Client: The target is the Cupin 2 conserved barrel domain-containing protein from Rhodococcus.

Target sequence: MSTIHLERAGTGRRLSVPDAVVTVLSSGEHTGDAYEVMLVEAPCGTPPPLHSEPWPKTYHLLRGRILVLLDGEGCELAAGDTLTIAAGTVNTFSVLTDDAVFLLVCSGTGMSGFFTDLDALGEQHLPEDALMSRFGQIATRYGIRFAEEVSP

Starting minibinder: DEELERLYEEYMKMRKKYPKIFKLLHYVVEEGKDENGNIVYYLVAKNGTKFELTDDQAKIQLRLLMKKVKEFLKYGSFPPNMAVH

Predicted starting complex, target first:
């Protein structure tokens, strides 16, 4: 691992995922897998399904407004606001403005790994049933759980 | 709020017209009352979890849901729901 890594604006690895473009700003390669920093640019939209990740994550808003929904409550974030969500918390979010830009900081490398696999999946142009099957496999690989349907 | 009431009425007309499309949504907006009897709106997930919305948030969610239904009517499907952040 080198002593420093400078990532200039516009040079980070860009990942196209559903409802966002994610740019990896600090990767596990440079932090010894301790954490990663990503820039997320997302358009307005309804929340994705309720889910949880096995890592904590921190949102720091740079532009726009988002509504983060967790534990039956809402936390609206605007530019300059920071919210940290503990590992395993059931959550979702909704972009309230035409777009939003925020930093996403996550421990480990799972979040960028998930986004990397989603970016690759999107390039395959699979039929919907195959696409959803592969998406479920990727989510399981990273320990991401969905809370929409009755389990057992 | 007159705008919110008009949006909710438009939303309910759409929901009554296209109930099968609304069943495909991960969230719907429901009208209820708070502890003081005031009208409040909730975003409701398929597992029954309710999130109380402010009036501004409710207007935004109603517009987004109706837009999503209109896109389904035009294109015949929703995009796969693969967003996780």
């Amino acid at each position: 691992m080198s002593t420093i890594h400078l990532e200039r604006a516009g040079t980070g690895r860009r990942l196209s995922v559903p409802d966002a473009v994610v740019t990896v700003l600090s990767s596990g390669e440079h932090t010894g897998d301790a954490y990663e920093v990503m820039l997320v640019e997302a358009p307005c939209g309804t929340p994705p399904p309720l889910h949880s990740e096995p890592w904590p994550k921190t949102y720091h808003l740079l532009r726009g407004r988002i509504l983060v929904l967790l534990d039956g409550e809402g936390c609206e974030l605007a530019a300059g606001d920071t919210l940290t969500i503990a590992a395993g918390t059931v959550n979702t979010f909704s972009v309230l403005t035409d777009d939003a830009v925020f930093l996403l900081v996550c421990s480990g490398t799972g979040m960028s790994g998930f986004f990397t696999d989603l970016d690759a999946l999107g390039e395959q142009h699979l039929p919907e049933d195959a696409l959803m099957s592969r998406f479920g496999q990727i989510a399981t690989r990273y320990g991401i759980r969905f809370a929409e349907e009755v389990s057992p | 709020d007159e705008e919110l009431e008009r949006l909710y009425e438009e939303y309910m007309k759409m929901r009554k017209k296209y109930p099968k499309i609304f069943k495909l949504l991960h969230y719907v907006v429901e009208e209820g009352k708070d502890e003081n009897g005031n009208i409040v709106y909730y975003l409701v997930a398929k597992n029954g979890t309710k999130f109380e919305l402010t009036d501004d948030q409710a207007k935004i969610q109603l517009r987004l849901l109706m837009k999503k239904v209109k896109e389904f009517l035009k294109y015949g499907s929703f995009p796969p729901n693969m967003a996780v952040h």

Consultant: The structures and binding effects are all computed rather than measured, so they may be mistaken.

Client: The first step mutates the binder with Q57I and N81T. What happens?

Consultant: Predicted affinity decreases, so the starting design remains our template, the best design so far. On the binder's third helix, Ile57 touches the target's Leu67 and Leu96 but cannot keep glutamine's hydrogen bond to Glu76. The neighboring salt bridge from binder Asp56 to target Arg65 also goes. In the binder's tail loop, Asn81 rests against target Pro49, which threonine only grazes. Either mutation could be responsible.

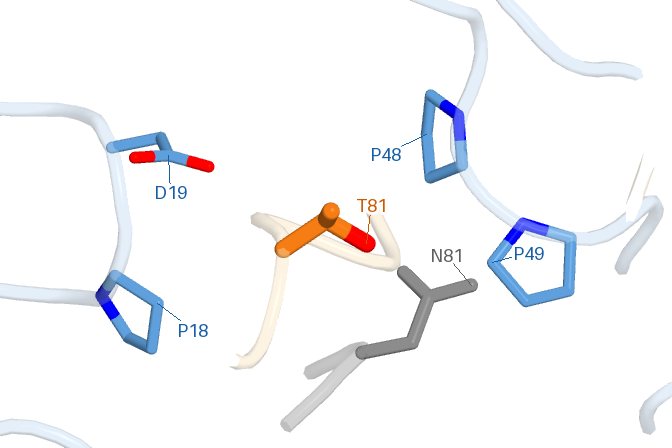
N81T, with the old side chain gray, the new one orange, and target Pro18, Asp19, Pro48 and Pro49 blue. These views use one predicted model apiece and draw its polar contacts as dashes; the discussion ignores those that don't recur across predictions.

Client: What about L43Q, Q61E and N81S?

Consultant: They are expected to hurt badly, and no reliable bound structure emerges. In the template, binder Leu43, on the second strand, meets target Pro47, while binder Gln61 hydrogen-bonds to target Ser94. Losing a hydrophobic contact or adding a charge might be costly, but neither can be separated from shortening residue 81.

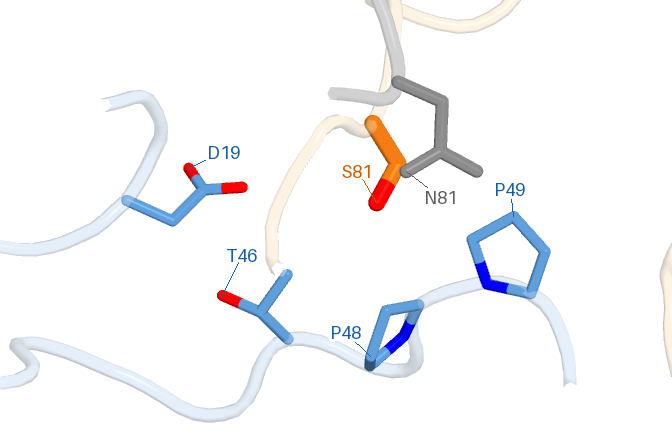
N81S near target Asp19, Thr46, Pro48 and Pro49.

Client: And H26N with M82Q?

Consultant: Predicted affinity is about the same, and the template stays. Both binder loop positions loosen their contacts: 26 with target Pro49, and 82 with target Pro18, Leu131 and Phe135. That suggests the original side chains contribute little here.

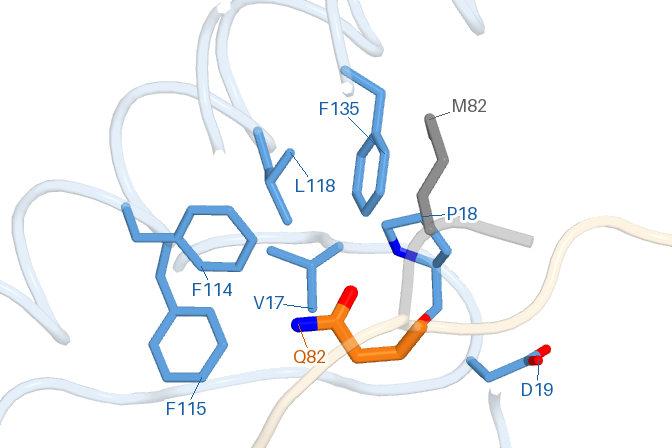
M82Q with target Pro18, Asp19, Phe114 and Phe135.

Client: How do Y27E and Q57I fare together?

Consultant: Predicted affinity decreases sharply, leaving the binder's placement uncertain. Tyr27, on its first strand, lies along the target's Pro47, Pro48 and Pro49 and hydrogen-bonds to the backbone there. Aromatic rings sit well against prolines, so glutamate is probably a poor substitute, though Q57I may share the blame.

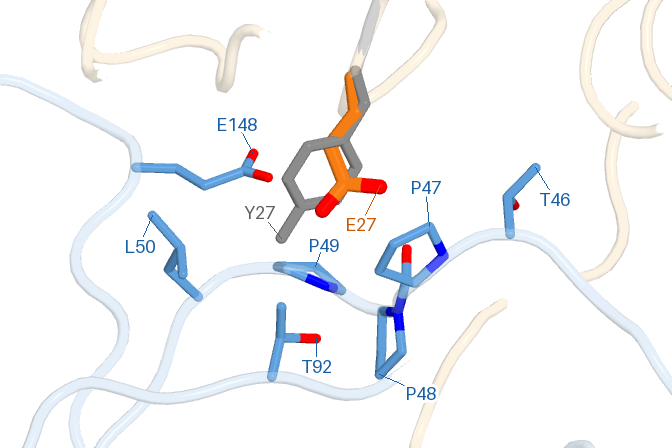
Y27E laid onto the template's pose, beside target Pro47, Pro48, Pro49 and Leu50.

Client: The next step pairs F51R with D56E.

Consultant: This is expected to hurt greatly, with no dependable complex to inspect. Phe51, on the binder's third strand, covers a patch including target Leu50, Leu69 and Leu70, where burying a charge would likely be expensive. D56E keeps its charge, although the extra length could disturb the salt bridge to target Arg65.

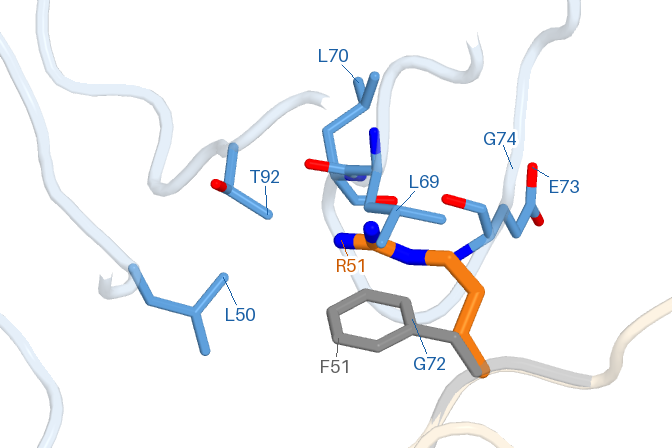
F51R overlaid on the template's pose, with target Leu50, Leu69, Leu70 and Glu73.

Client: What do T49S, Q57F and L64M do?

Consultant: They bring a large decrease in predicted affinity, and the new contacts cannot be trusted. In the template, binder Thr49 is peripheral, while binder Leu64, on the third helix, fits against the target loop from Cys44 to Thr46. Methionine may fit differently, and phenylalanine at 57 cannot hydrogen-bond to target Glu76. The cause remains unresolved.

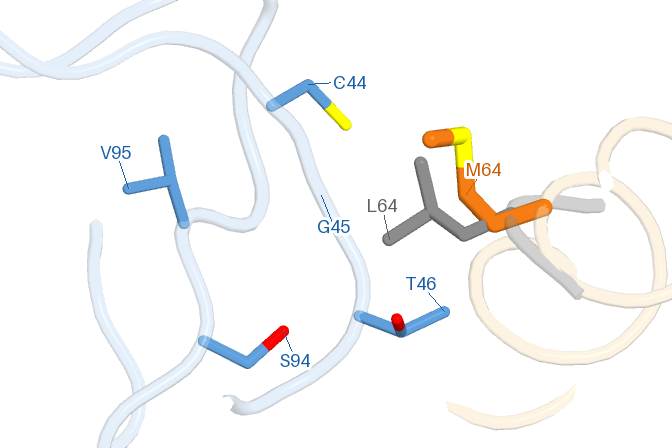
L64M beside target Cys44, Gly45 and Thr46.

Client: And F51E alone?

Consultant: By itself it is expected to hurt severely, and no convincing binding arrangement remains. This isolates binder position 51. Presumably the target's leucines need a hydrophobic partner, and its nearby Glu73 may also repel the new carboxylate.

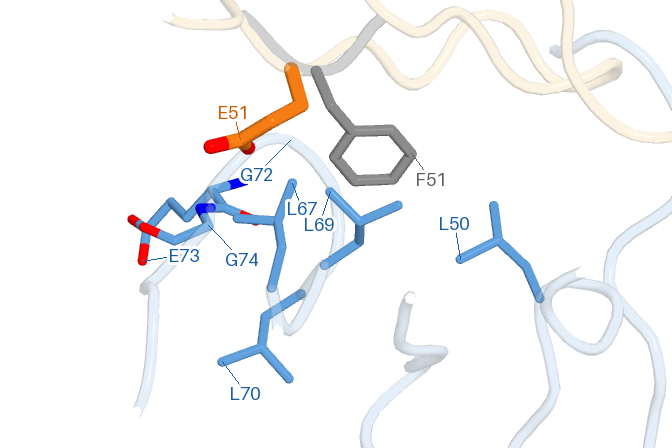
F51E with target Leu50, Leu69, Leu70 and Glu73.

Client: How about H26Q and F51L?

Consultant: Predicted affinity decreases, though less drastically. Binder Gln26 still touches target Pro49. Binder Leu51 keeps the target's Leu69 and Glu73, but trades Leu50, Leu70 and Gly72 for Leu67 and Gly74. A smaller hydrophobic residue seems to cover this patch less well than the ring, although H26Q could contribute.

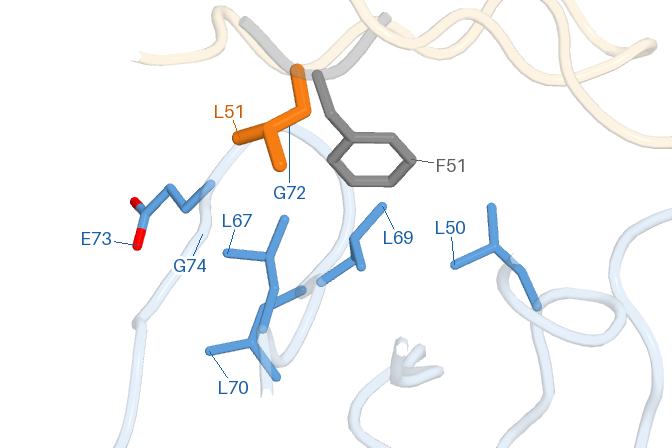
F51L among target Leu50, Leu67, Leu69 and Leu70.

Client: What does H85F do at the binder's C-terminus?

Consultant: Predicted affinity increases, and this becomes the template. His85 contacts target Phe93 and makes backbone hydrogen bonds to target Lys57 and Tyr59. Phenylalanine retains these, adds a backbone bond to target His51, and reaches the target's Ala20, Val22, Val40, Phe102, Leu104 and Phe115. Such a hydrophobic pocket probably suits a larger, nonpolar ring better than histidine's polar one.

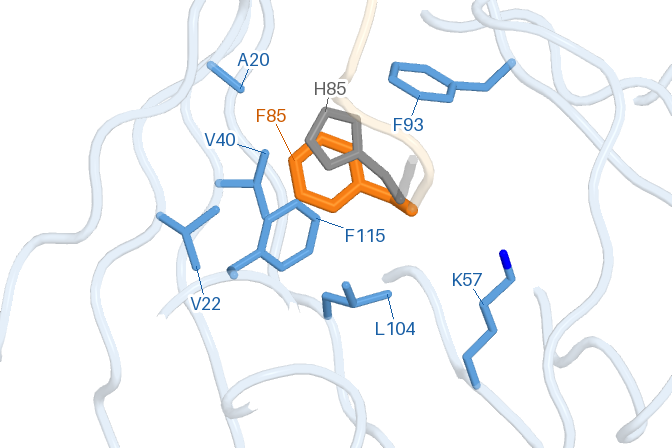
H85F surrounded by target Ala20, Val22, Val40, Phe93, Leu104 and Phe115.

Client: On that template, the next step makes Y27F and N81L.

Consultant: The pair is expected to help, and both are carried forward. Without the hydroxyl, binder Phe27 loses its hydrogen bonds to the target backbone and sits against target Pro47, Leu50 and Thr92. Binder Leu81 gives up asparagine's bonds to the target backbone for contact with target Pro18, Leu131 and Phe135. Added hydrophobic burial may outweigh the lost bonds, but neither mutation can be credited alone.

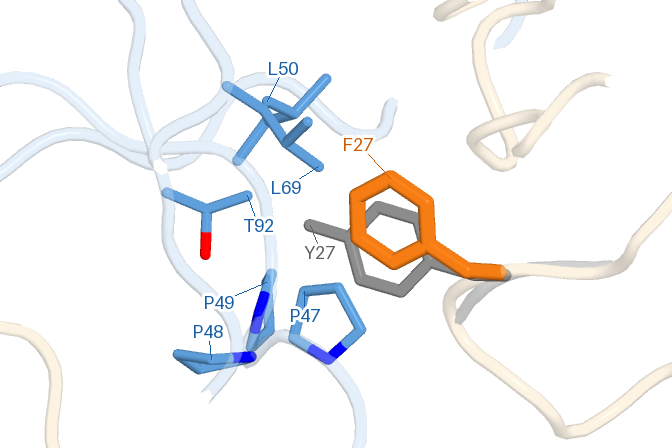
Y27F beside target Pro47, Pro48, Leu50 and Thr92.

Client: What follows from K67E and L81F?

Consultant: Predicted affinity hardly moves, so neither is kept. Binder Lys67 only brushes target Cys44, and glutamate finds no lasting partner. Binder Phe81 extends to target Leu118 and Leu121, while binder Ala83 loses target Pro18. Reaching more surface brings no evident net benefit here.

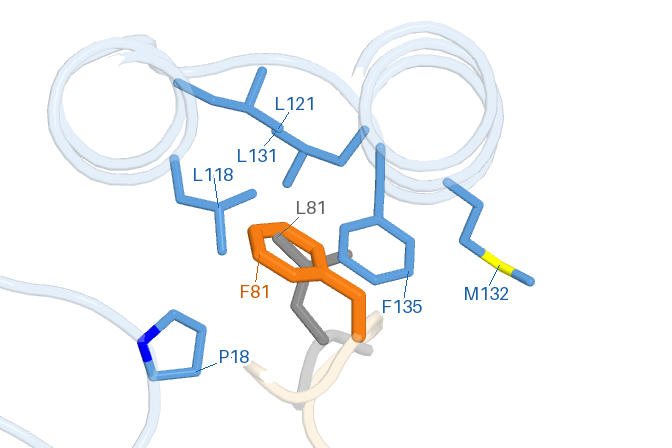
L81F with target Pro18, Leu118, Leu121, Leu131 and Phe135.

Client: And H26Y?

Consultant: It is expected to be neutral, and the template is unchanged. Tyrosine stays against target Pro49 but loses histidine's hydrogen bond to target Glu148. The backbones of binder Lys46 and Asn47 now bond to that glutamate, perhaps compensating.

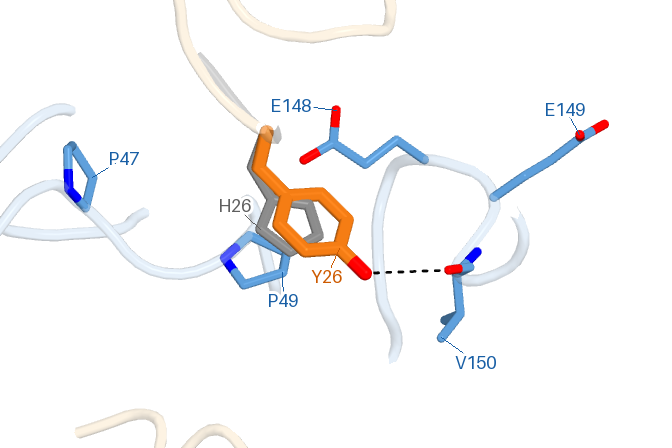
H26Y near target Pro47, Pro49 and Glu148.

Client: What about Q57Y with I60M?

Consultant: Predicted affinity decreases steeply. Binder Tyr57 hydrogen-bonds to target Ser94 instead of Glu76, and binder Met60 keeps the contact with target Leu96. Elsewhere, the binder's Asp56, Phe51 and Leu64 lose the target's Arg65, Leu70 and Cys44, respectively. Despite some new contacts, the mutations may push the third helix out of position. Every replacement of Gln57 so far accompanies a decrease, though always alongside other mutations.

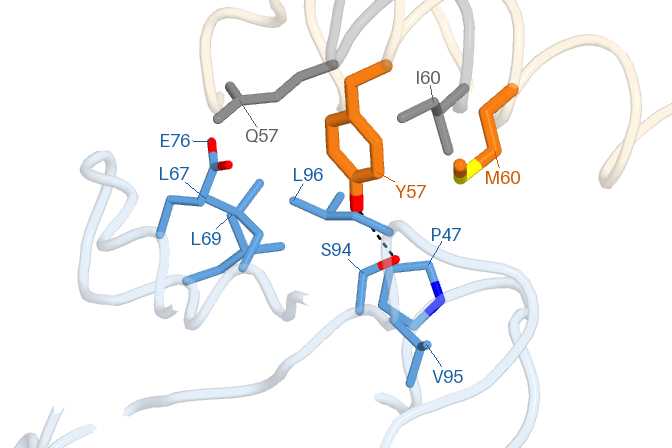
Q57Y and I60M with target Leu67, Glu76, Ser94 and Leu96.

Client: How do N47D, F51K and L53V turn out?

Consultant: They are expected to hurt a great deal, and the binder cannot be placed with confidence. In the template, its Asn47 hydrogen-bonds to the backbone of target Ala147, and its Leu53 scarcely reaches target Leu67. Lysine at 51 is the likeliest culprit, given the other charged residues tried there, but this step does not isolate it.

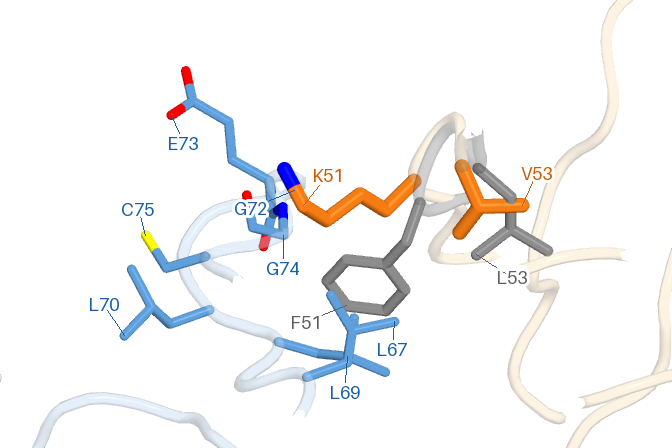
F51K and L53V laid onto the template's pose, near target Leu67, Leu69, Leu70 and Glu73.

Client: Next come M82Y, V84L and F85Y.

Consultant: Predicted affinity increases, making this the new template. In the binder's tail, Tyr82 keeps target Pro48 and Pro49 and adds Phe135. Binder Leu84 keeps target His51 and Phe114 while gaining Pro48, Phe135 and Phe146. Binder Tyr85 holds its backbone bonds and stays in the pocket, touching target Ala42 and Phe102 but no longer Leu104. Together the larger side chains probably fill the site better, though their separate shares are unknown.

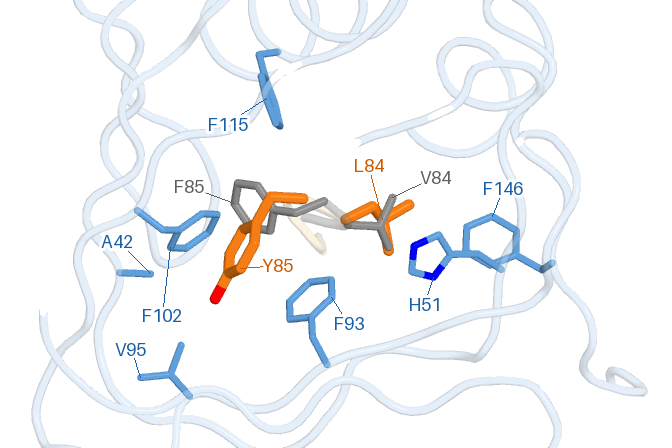
F85Y and V84L among target Ala42, His51, Phe93, Phe102 and Phe146.

Client: What does K46G do?

Consultant: Predicted affinity stays roughly level, so lysine is retained. In this binder loop, Lys46 leans on target Glu148, whereas glycine hydrogen-bonds to it through the backbone. The side chain appears dispensable.

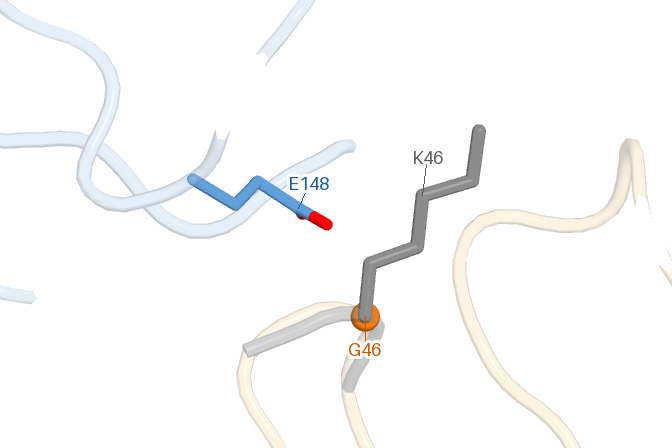
K46G beside target Glu148.

Client: And Y82F?

Consultant: It is expected neither to help nor to hurt, and the template keeps tyrosine. Either ring contacts target Pro48, Pro49 and Phe135, suggesting that the hydroxyl adds little.

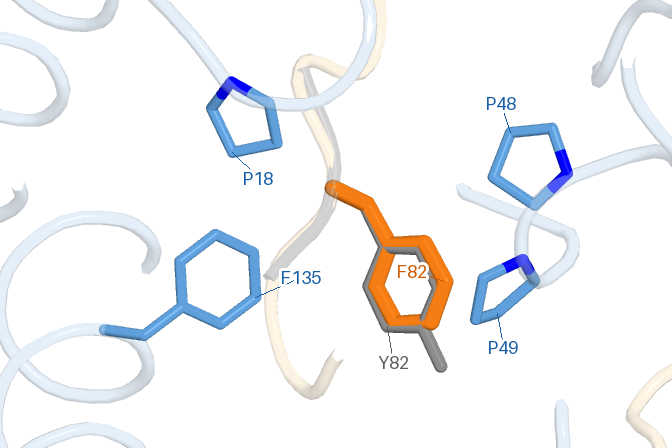
Y82F with target Pro18, Pro48, Pro49 and Phe135.

Client: Which design comes out best overall?

Consultant: The one carrying Y27F, N81L, M82Y, V84L and H85Y relative to the start. Its predicted affinity is far higher, and its interface is modelled with confidence.

Its sequence: DEELERLYEEYMKMRKKYPKIFKLLHFVVEEGKDENGNIVYYLVAKNGTKFELTDDQAKIQLRLLMKKVKEFLKYGSFPPLYALY

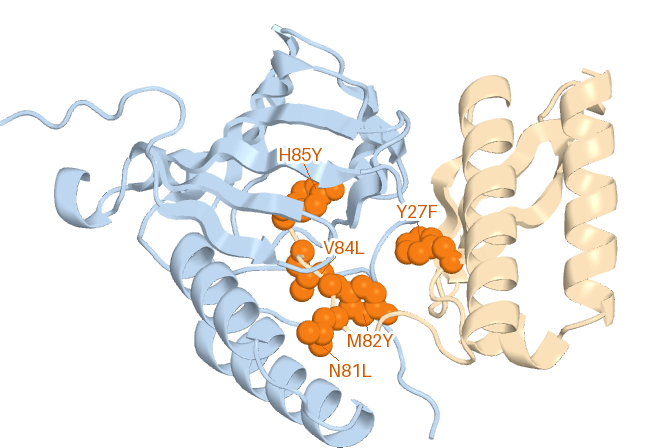
The whole final complex, with the target pale blue, the binder pale orange and side chains that differ from the start as orange spheres.

Client: So what does this target want from a binder?

Consultant: The predictions favor a hydrophobic tail ending in phenylalanine or tyrosine at 85, with the ring in the pocket around target Phe93 and the backbone bonded to target Lys57 and Tyr59. Leucines at binder positions 81 and 84 and an aromatic ring at 82 cover the surface around target Phe135, although their support comes from combined mutations.

On the binder's strands, they favor Phe51 against the target's leucine patch and an aromatic residue at 27 beside target Pro47 and Leu50, with no hydroxyl required. On its third helix, they favor keeping Asp56 and Gln57 as polar partners for target Arg65 and Glu76. Binder positions 26, 46 and 67 appear tolerant of the changes tried.

They argue most clearly against charge at binder position 51. More tentatively, since those mutations never come alone, they discourage glutamate at 27 and hydrophobic or aromatic replacements for Gln57.